# Shaping a minibinder against a DUF2255 protein

The target was a DUF2255 family protein from Lactobacillaceae, and the sequence used may represent just one domain.

Target sequence: MKIKVDERKKVMSNWINEELNEFDKAPTLQNKPLNDDGATFEEENPVWEVVANDKLYIRGAKGTQDTKWYIAGVKNGGQVGLNGKNYNVKYVPVKDKSEIDAVTAAFNKKYEGQYPIDLMVSDKVALATVELVKQ

Starting minibinder, 71 residues: QEEEEEEGDSPEMRRLKREAYGIVDEMAAAGASEDMISALRAWLFFVFDLKDIPLYQAAVEALREQLRRLQ

Structure prediction before any mutation:
Amino acid sequence: MKIKVDERKKVMSNWINEELNEFDKAPTLQNKPLNDDGATFEEENPVWEVVANDKLYIRGAKGTQDTKWYIAGVKNGGQVGLNGKNYNVKYVPVKDKSEIDAVTAAFNKKYEGQYPIDLMVSDKVALATVELVKQ
Amino acid sequence: QEEEEEEGDSPEMRRLKREAYGIVDEMAAAGASEDMISALRAWLFFVFDLKDIPLYQAAVEALREQLRRLQ
């Protein structure tokens, strides 16, 4: 009787542990948000990614209004690539502050010490946190 | 031989971008791993998208320090 399933949505991650470990090890993934045509990509660029609580995340540099891949990806979905594999994903904006803070901690853990990371964990960039949900 | 978009960039921004990517190329030649080079290029793309010259300067200075450690 500890958990009411109907009141608490279980966030189902379609990522398997092996995939998450690969993303956690890799310094970047290829980010491929779809254009409105559903067939061509708005861009195909490497971005930093982190894994937190069995979920995969990226962040937009210019926030939610000026980051082209964020706008296209949230609207249309897309693909992410790693190690010669492509995965269909939805780009789900993260609005919960404690989830955003966990993602910030993951960025600090993964990249701090080797790169000037302050920009990736700034308030503006943190608000553009996106969960990549494998389809 | 520009690797970045030049639309909207000032001459100083273009110069700093060329310098930063040049340092990354030198790091690759000095034996930096492909993973490090990939992460640095993605990081620079993020920094340069902010269009803030002081941040570009800080990025170049950080890259010079990393290159010195490899040499």

The site on the target combined strand residues (Asn45, Pro46, Val47, Arg59), helical residues (Tyr111, Leu119, Met120, Val125) and loops bearing, among others, Pro27, Thr28, Glu43, Trp48, Gly60, Ala61, Tyr115 and Pro116.

All structures here were predicted, and all changes in binding were computed from them rather than measured. Each mutant of the binder was made from the running best and compared with it. The starting design held that place initially, though it had no reliable docking position.

## 1. Asp35Val and Asp49Thr

Two aspartates on the binder's second helix, neither with known contacts, became neutral, branched residues. The mutant ranked lower and was dropped. It could not be placed reliably either, so there was no structural explanation.

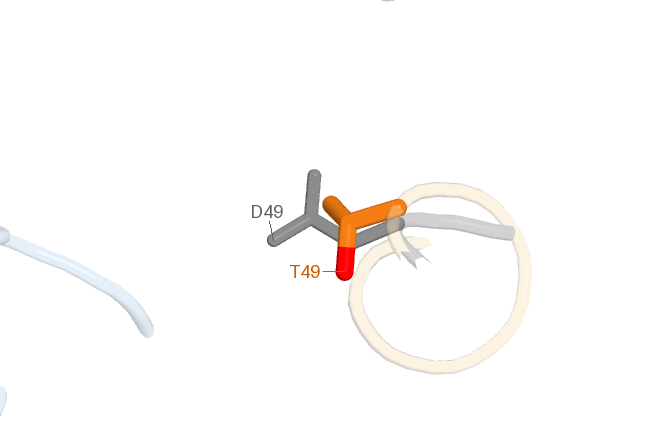
Asp49Thr, with the old side chain gray and the new one orange; target residues, blue in other close-ups, are too distant to appear. The close-ups each come from a single predicted structure, whose polar contacts are dashed; only those that persist from model to model count as bonds in the text.

## 2. Ser38Met and Leu50Glu

On the same helix, Ser38 became methionine and Leu50 glutamate, again with no established partners beforehand. Predicted affinity was essentially unchanged, and neither mutation was kept. A defined pose did emerge, with Met38 grazing target Thr28 and Glu50 lying against target Lys62, hydrogen-bonded to its backbone.

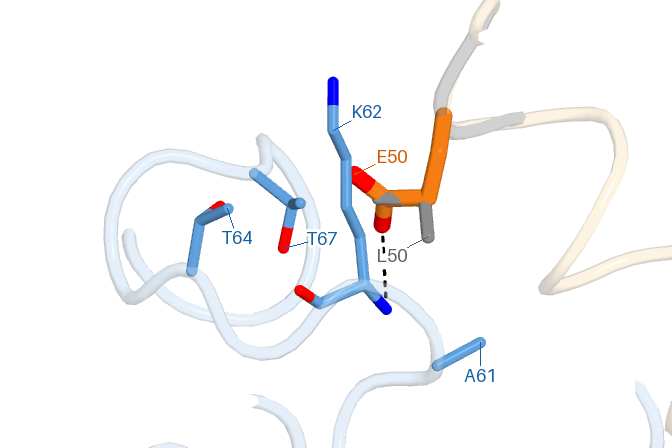
Leu50Glu with target Ala61, Lys62, Thr64 and Thr67, the old binder superposed on the new pose.

## 3. Asp35Val and Trp43Phe

Asp35Val returned alongside a smaller aromatic in place of Trp43, whose contacts were also unknown. The pair was predicted to impair binding and was set aside. With docking still uncertain, I could not assign the loss to either mutation.

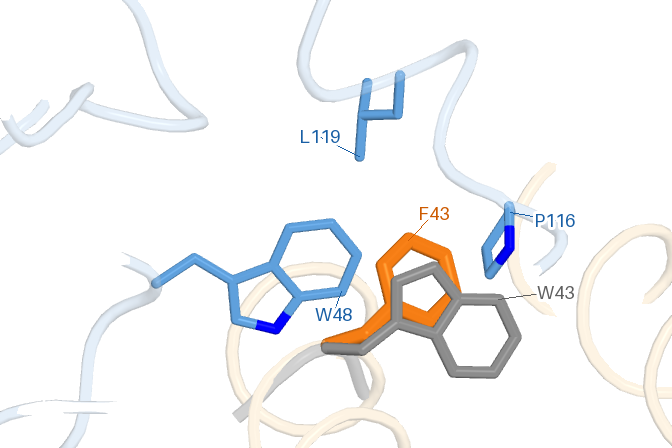
Trp43Phe with target Trp48, Pro116 and Leu119.

## 4. Asp49Asn

Asp49, still without assigned partners, became an amide of nearly the same shape. The mutant ranked about level with the start, which remained the running best. Removing this charge was not enough to define a binding mode.

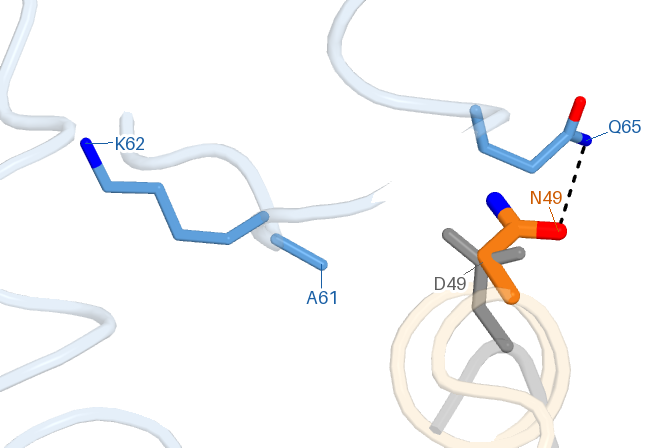
Asp49Asn beside target Ala61, Lys62 and Gln65.

## 5. Phe46Leu

Leucine replaced Phe46, whose position on the target was unresolved. Predicted affinity decreased, so phenylalanine stayed. The ring may have offered useful packing surface, but there was no trustworthy complex in which to check.

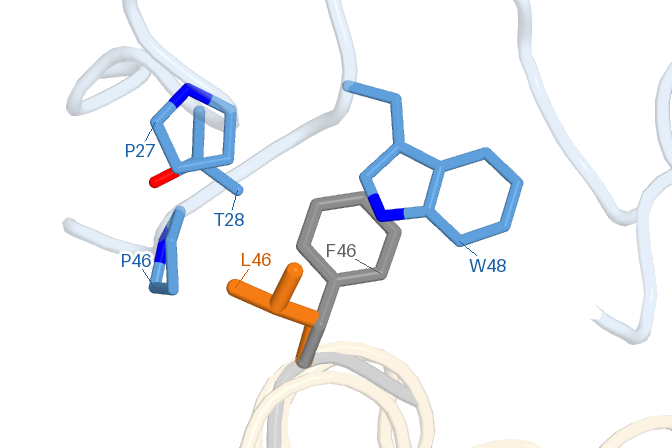
Phe46Leu with target Pro27, Thr28, Pro46 and Trp48, the old binder superposed on the new pose.

## 6. Trp43Leu

Trp43, likewise unplaced, was exchanged for leucine. Predicted binding held about steady, and the mutation was not retained. This mutant did dock convincingly, setting Leu43 against target Trp48, Pro116, Leu119 and Met120, a nonpolar patch chemically suited to it.

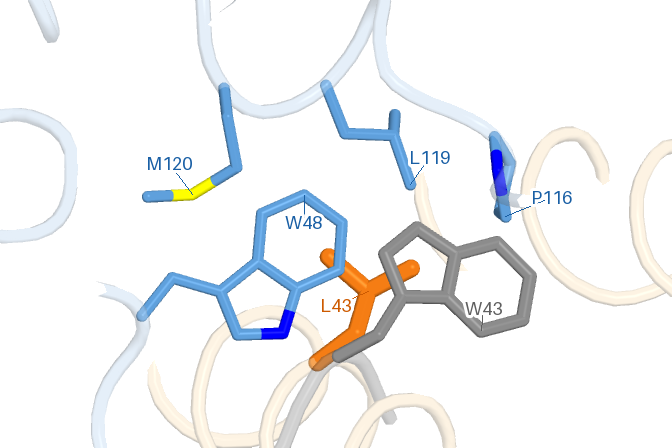
Trp43Leu among target Trp48, Pro116, Leu119 and Met120.

## 7. Phe45Val

The binder's Phe45, with no defined contacts, was trimmed to valine. This mutant outperformed the start in silico and became the running best. The second helix now lay across the site, with Val45 against target Asn45. A compact side chain probably let the helix settle where a bulky ring was awkward.

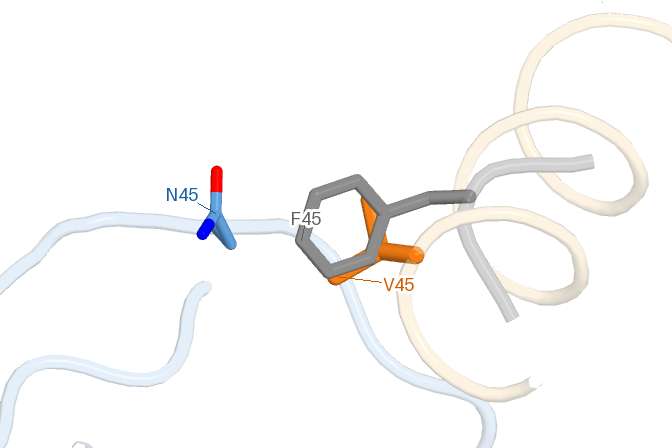
The binder's Phe45Val beside target Asn45.

## 8. Leu40Lys

Leu40, which rested against target Tyr115, became lysine. Predicted affinity fell sharply, and leucine was kept. The mutant no longer docked reliably, plausibly because a charged group had entered a hydrophobic contact, where shedding water is costly.

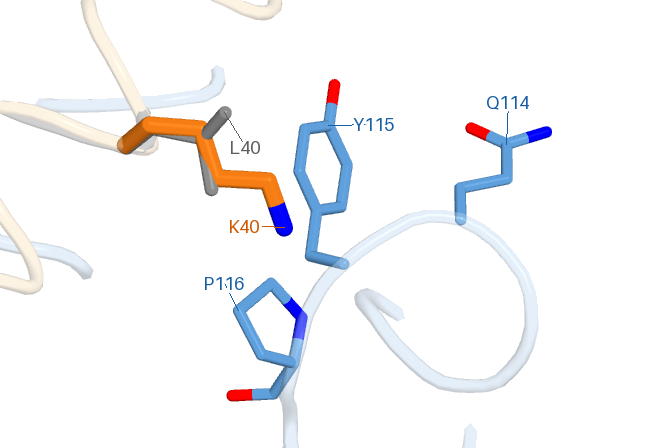
Leu40Lys with target Gln114, Tyr115 and Pro116, the mutant superposed on the earlier pose.

## 9. Ala42Met and Asp49Phe

Ala42, nestled against target Pro46 and Val47, became methionine, while Asp49, just brushing target Ala61, became phenylalanine. The mutant ranked far lower and was discarded. Its placement became uncertain. Crowding at position 42 seemed likely, although the new aromatic could also have contributed.

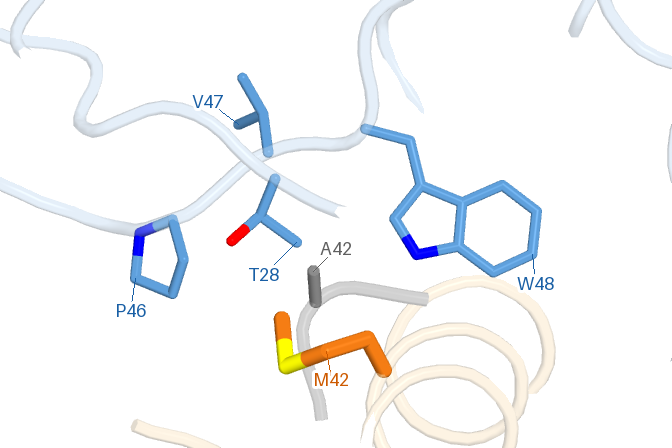
Ala42Met with target Thr28, Pro46, Val47 and Trp48.

## 10. Ala42Val

Here Ala42 alone was changed, presenting valine to target Pro46 and Val47. The mutation was predicted to weaken binding, and alanine stayed. Even this modest enlargement left no dependable pose, suggesting that the helix approached the target strand too closely to admit a branched side chain.

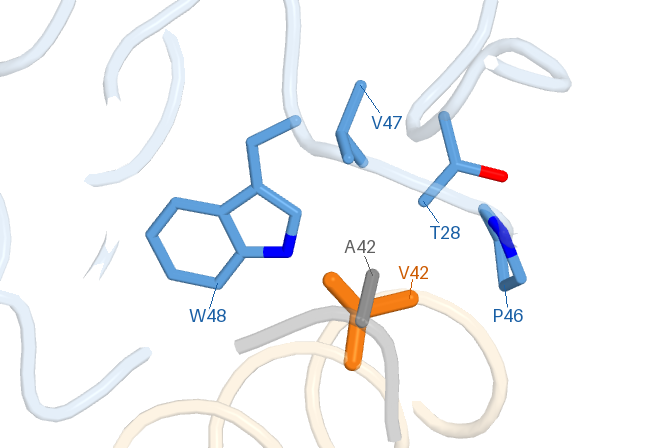
Ala42Val with target Thr28, Pro46, Val47 and Trp48.

## 11. Ser38Met and Asp49Glu

Ser38, hydrogen-bonded to target Thr28, became methionine, and Asp49, at the fringe of target Ala61, lengthened to glutamate. Predicted affinity increased, and both mutations were carried forward.

Met38 lay against target Pro27, while Glu49 made a backbone hydrogen bond with target Lys62 despite sitting near the like charge of target Glu43. The new contacts may have outweighed that repulsion and the lost serine bond, but the two contributions could not be separated.

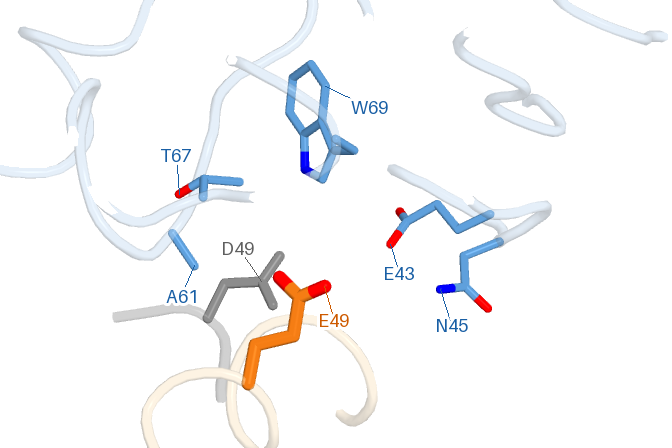
Asp49Glu with target Glu43, Asn45, Ala61, Thr67 and Trp69.

## 12. Met36Glu and Phe46Asp

Acidic residues replaced Met36, which skimmed target Tyr115, and Phe46, which sat among target Gly60, Ala61, Leu119, Met120 and Val125. The mutant underperformed badly in silico and was dropped. No clear binding mode survived. I suspected the carboxylate facing that nonpolar pocket most, though Glu36 may have added to the damage.

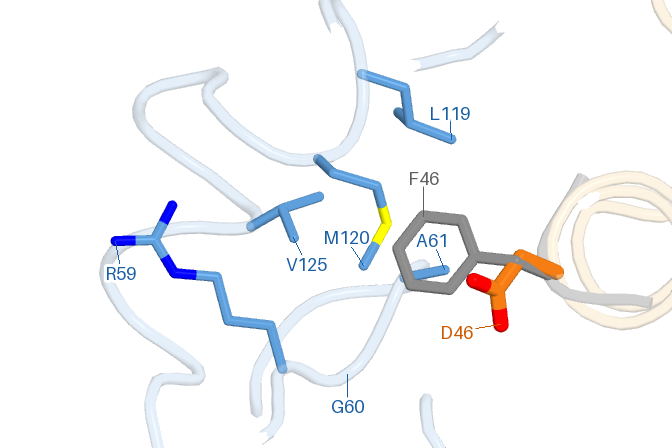
Phe46Asp with target Arg59, Gly60, Ala61, Leu119, Met120 and Val125.

## 13. Ala39Phe and Gln66Ser

Ala39, which touched target Tyr115 and made a backbone hydrogen bond with target Trp48, became phenylalanine. On the third helix, Gln66, hydrogen-bonded to the backbone of target Gln114, became serine. The pair ranked lower and was not kept.

Phe39 preserved the backbone bond and reached target Trp48, Tyr111, Tyr115, Pro116, Ile117 and Met120, and binder Ala42 also met target Trp48. However, Ser66 had no consistent partner, binder Leu40 left target Tyr115, and binder Trp43 lost its hydrogen bond to the backbone of target Pro116. The ring may have gained contacts by displacing its neighbours, though shortening residue 66 could also have mattered.

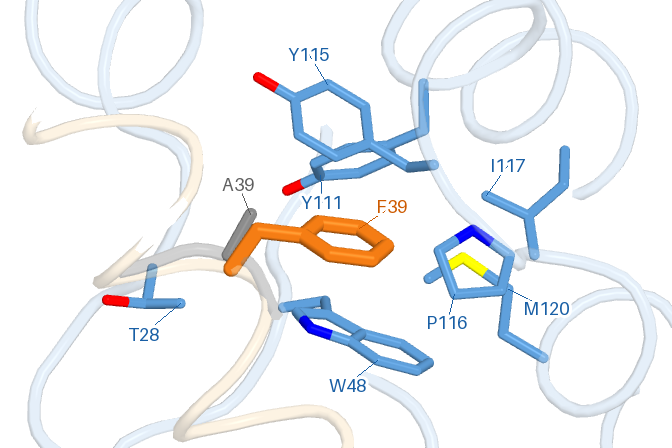
Ala39Phe with target residues including Trp48, Tyr111, Tyr115, Pro116 and Met120.

## 14. Trp43Gln and Glu49Asp

Trp43, which leaned on target Trp48 and Pro116 and hydrogen-bonded to the latter's backbone, became glutamine. Glu49, near target Glu43 and backbone-bonded to target Lys62, reverted to aspartate. Together they were predicted to impair binding severely, and the running best stood. Docking became unreliable, perhaps because glutamine could not replace the indole's broad nonpolar face, although the reversion may have shared the blame.

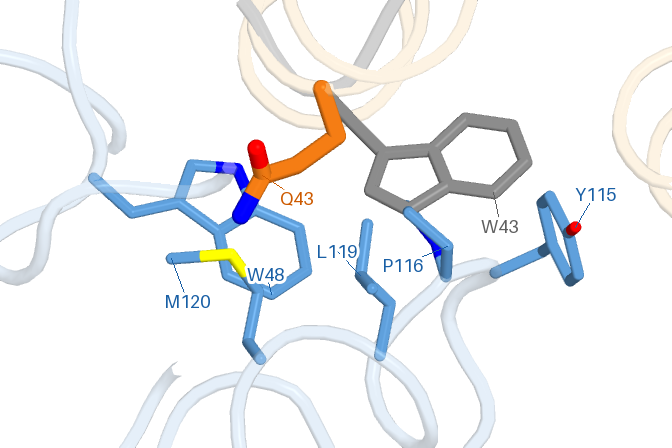
Trp43Gln with target Trp48, Tyr115, Pro116, Leu119 and Met120.

## 15. Gln66Met

Methionine replaced Gln66, the binder residue hydrogen-bonded to the backbone of target Gln114. This was predicted to strengthen binding greatly, giving a new running best.

Met66 made only glancing contact with target Gln114, Tyr115 and Pro116. The glutamine's hydrogen bond was gone, as was that from binder Trp43 to target Pro116. A nonpolar side chain may have been cheaper to desolvate beside this loop, but the contacts did not explain so large a gain.

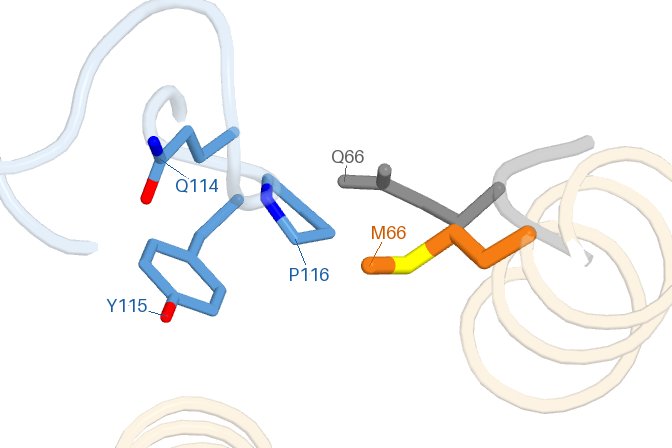
Gln66Met beside target Gln114, Tyr115 and Pro116.

## 16. Asp35Glu and Phe46Asp

Asp35, against target Pro27, became glutamate, and Phe46, in the pocket lined by target Leu119, Met120 and Val125, became aspartate. Predicted affinity decreased steeply, so neither mutation was adopted.

Glu35 still met target Pro27, but Asp46 retained only target Ala61. Binder Met38 shifted from target Pro27 to Pro46, and binder Ala42 lost target Thr28 and Val47. New packing of binder Glu49 on target Lys62 and binder Ala62 on target Pro116 did not compensate. Losing the ring from its pocket was the likeliest cause.

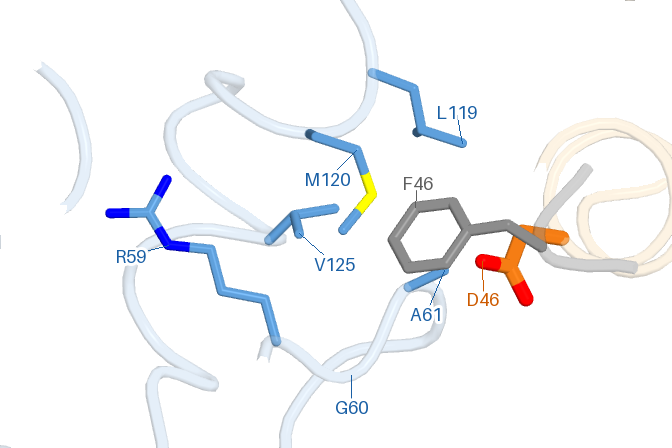
Phe46Asp with target Arg59, Gly60, Ala61, Leu119, Met120 and Val125.

## 17. Ala39Val and Gln57Glu

Ala39, beside target Tyr115 and backbone-bonded to target Trp48, became valine. Gln57, a third-helix residue with no persistent target contact, became glutamate. The mutant ranked higher and took over as the running best.

Val39 kept the backbone bond and fitted among target Pro27, Trp48, Tyr111 and Tyr115, while Glu57 found no regular partner. Valine probably filled spare room without disturbing its neighbours, though an indirect effect of Glu57 could not be excluded.

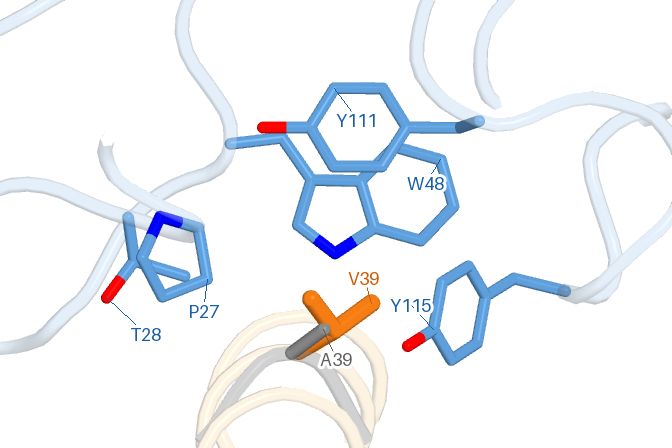
Ala39Val among target Pro27, Thr28, Trp48, Tyr111 and Tyr115.

## 18. Phe46Trp

Phe46, enclosed by target Gly60, Ala61, Leu119, Met120 and Val125, was enlarged to tryptophan. The mutant underperformed by a wide margin in silico and was rejected. Trp46 kept all those partners and added target Arg59. The indole was probably too large or poorly shaped for the pocket, despite touching more of it.

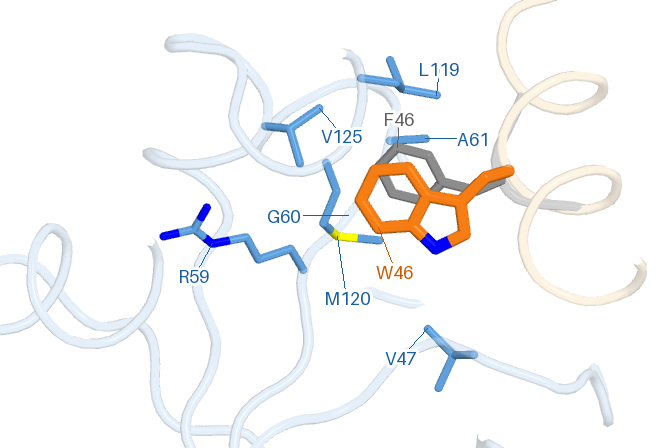
Phe46Trp with target Val47, Arg59, Gly60, Ala61, Leu119, Met120 and Val125.

## 19. Met38Trp and Phe46Trp

Tryptophans replaced both Met38, against target Pro27, and Phe46, in its pocket. The combination was predicted to weaken binding greatly and was not kept.

Trp38 lay on target Pro46 instead. Trp46 retained the pocket contacts and hydrogen-bonded to the backbone of target Arg59, but binder Leu40 lost target Tyr115. The added bulk may have shifted the helix. Since Phe46Trp alone had been costly, the effect of Trp38 remained unclear.

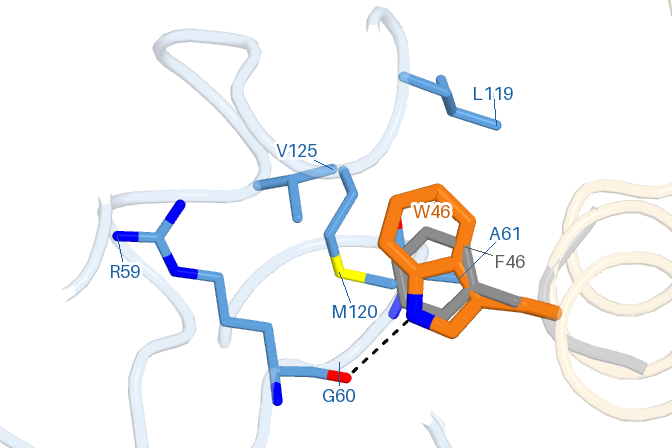
Phe46Trp with target Arg59, Gly60, Ala61, Leu119, Met120 and Val125.

## The final design and what the target wants

Mutant 17 was the best overall, carrying Ser38Met, Ala39Val, Phe45Val, Asp49Glu, Gln57Glu and Gln66Met. It ranked far higher than the start and had a confidently predicted interface.

Final sequence: QEEEEEEGDSPEMRRLKREAYGIVDEMAAAGASEDMIMVLRAWLVFVFELKDIPLYEAAVEALREMLRRLQ

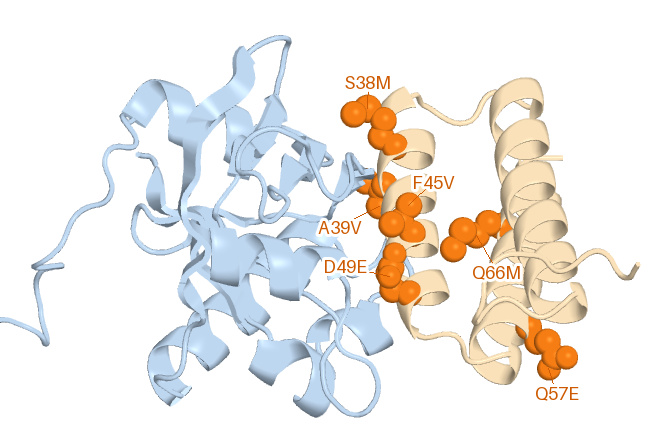
The final complex, with the target pale blue, the binder pale orange and side chains that differ from the start as orange spheres.

The predictions favored a largely hydrophobic face on the binder's second helix, with each side chain sized to its place. Phe46 suited the target pocket formed by Gly60, Ala61, Leu119, Met120 and Val125, and every mutant carrying leucine, aspartate or tryptophan there ranked lower. Binder Trp43 covered target Trp48 and Pro116, although leucine had been tolerated in the starting design. Binder Met36 and Leu40 supplied nonpolar contact with target Tyr115.

Between these larger residues, the predictions favored compact ones: alanine at binder position 42 against target Pro46 and Val47, and valine at 45 beside target Asn45. Valine at 39, among the target's aromatics, was also favored, as were methionine at 38 and glutamate at 49, though each gained only as part of a pair. On the third helix, methionine at 66, next to target Pro116, brought a large predicted gain by itself.

The changes to avoid, by these predictions, were charge at binder positions 40 and 46, extra bulk at 42 and 46, and probably a polar replacement at 43 or a large ring at 39. Close nonpolar fit appeared to matter more than added contacts or hydrogen bonds.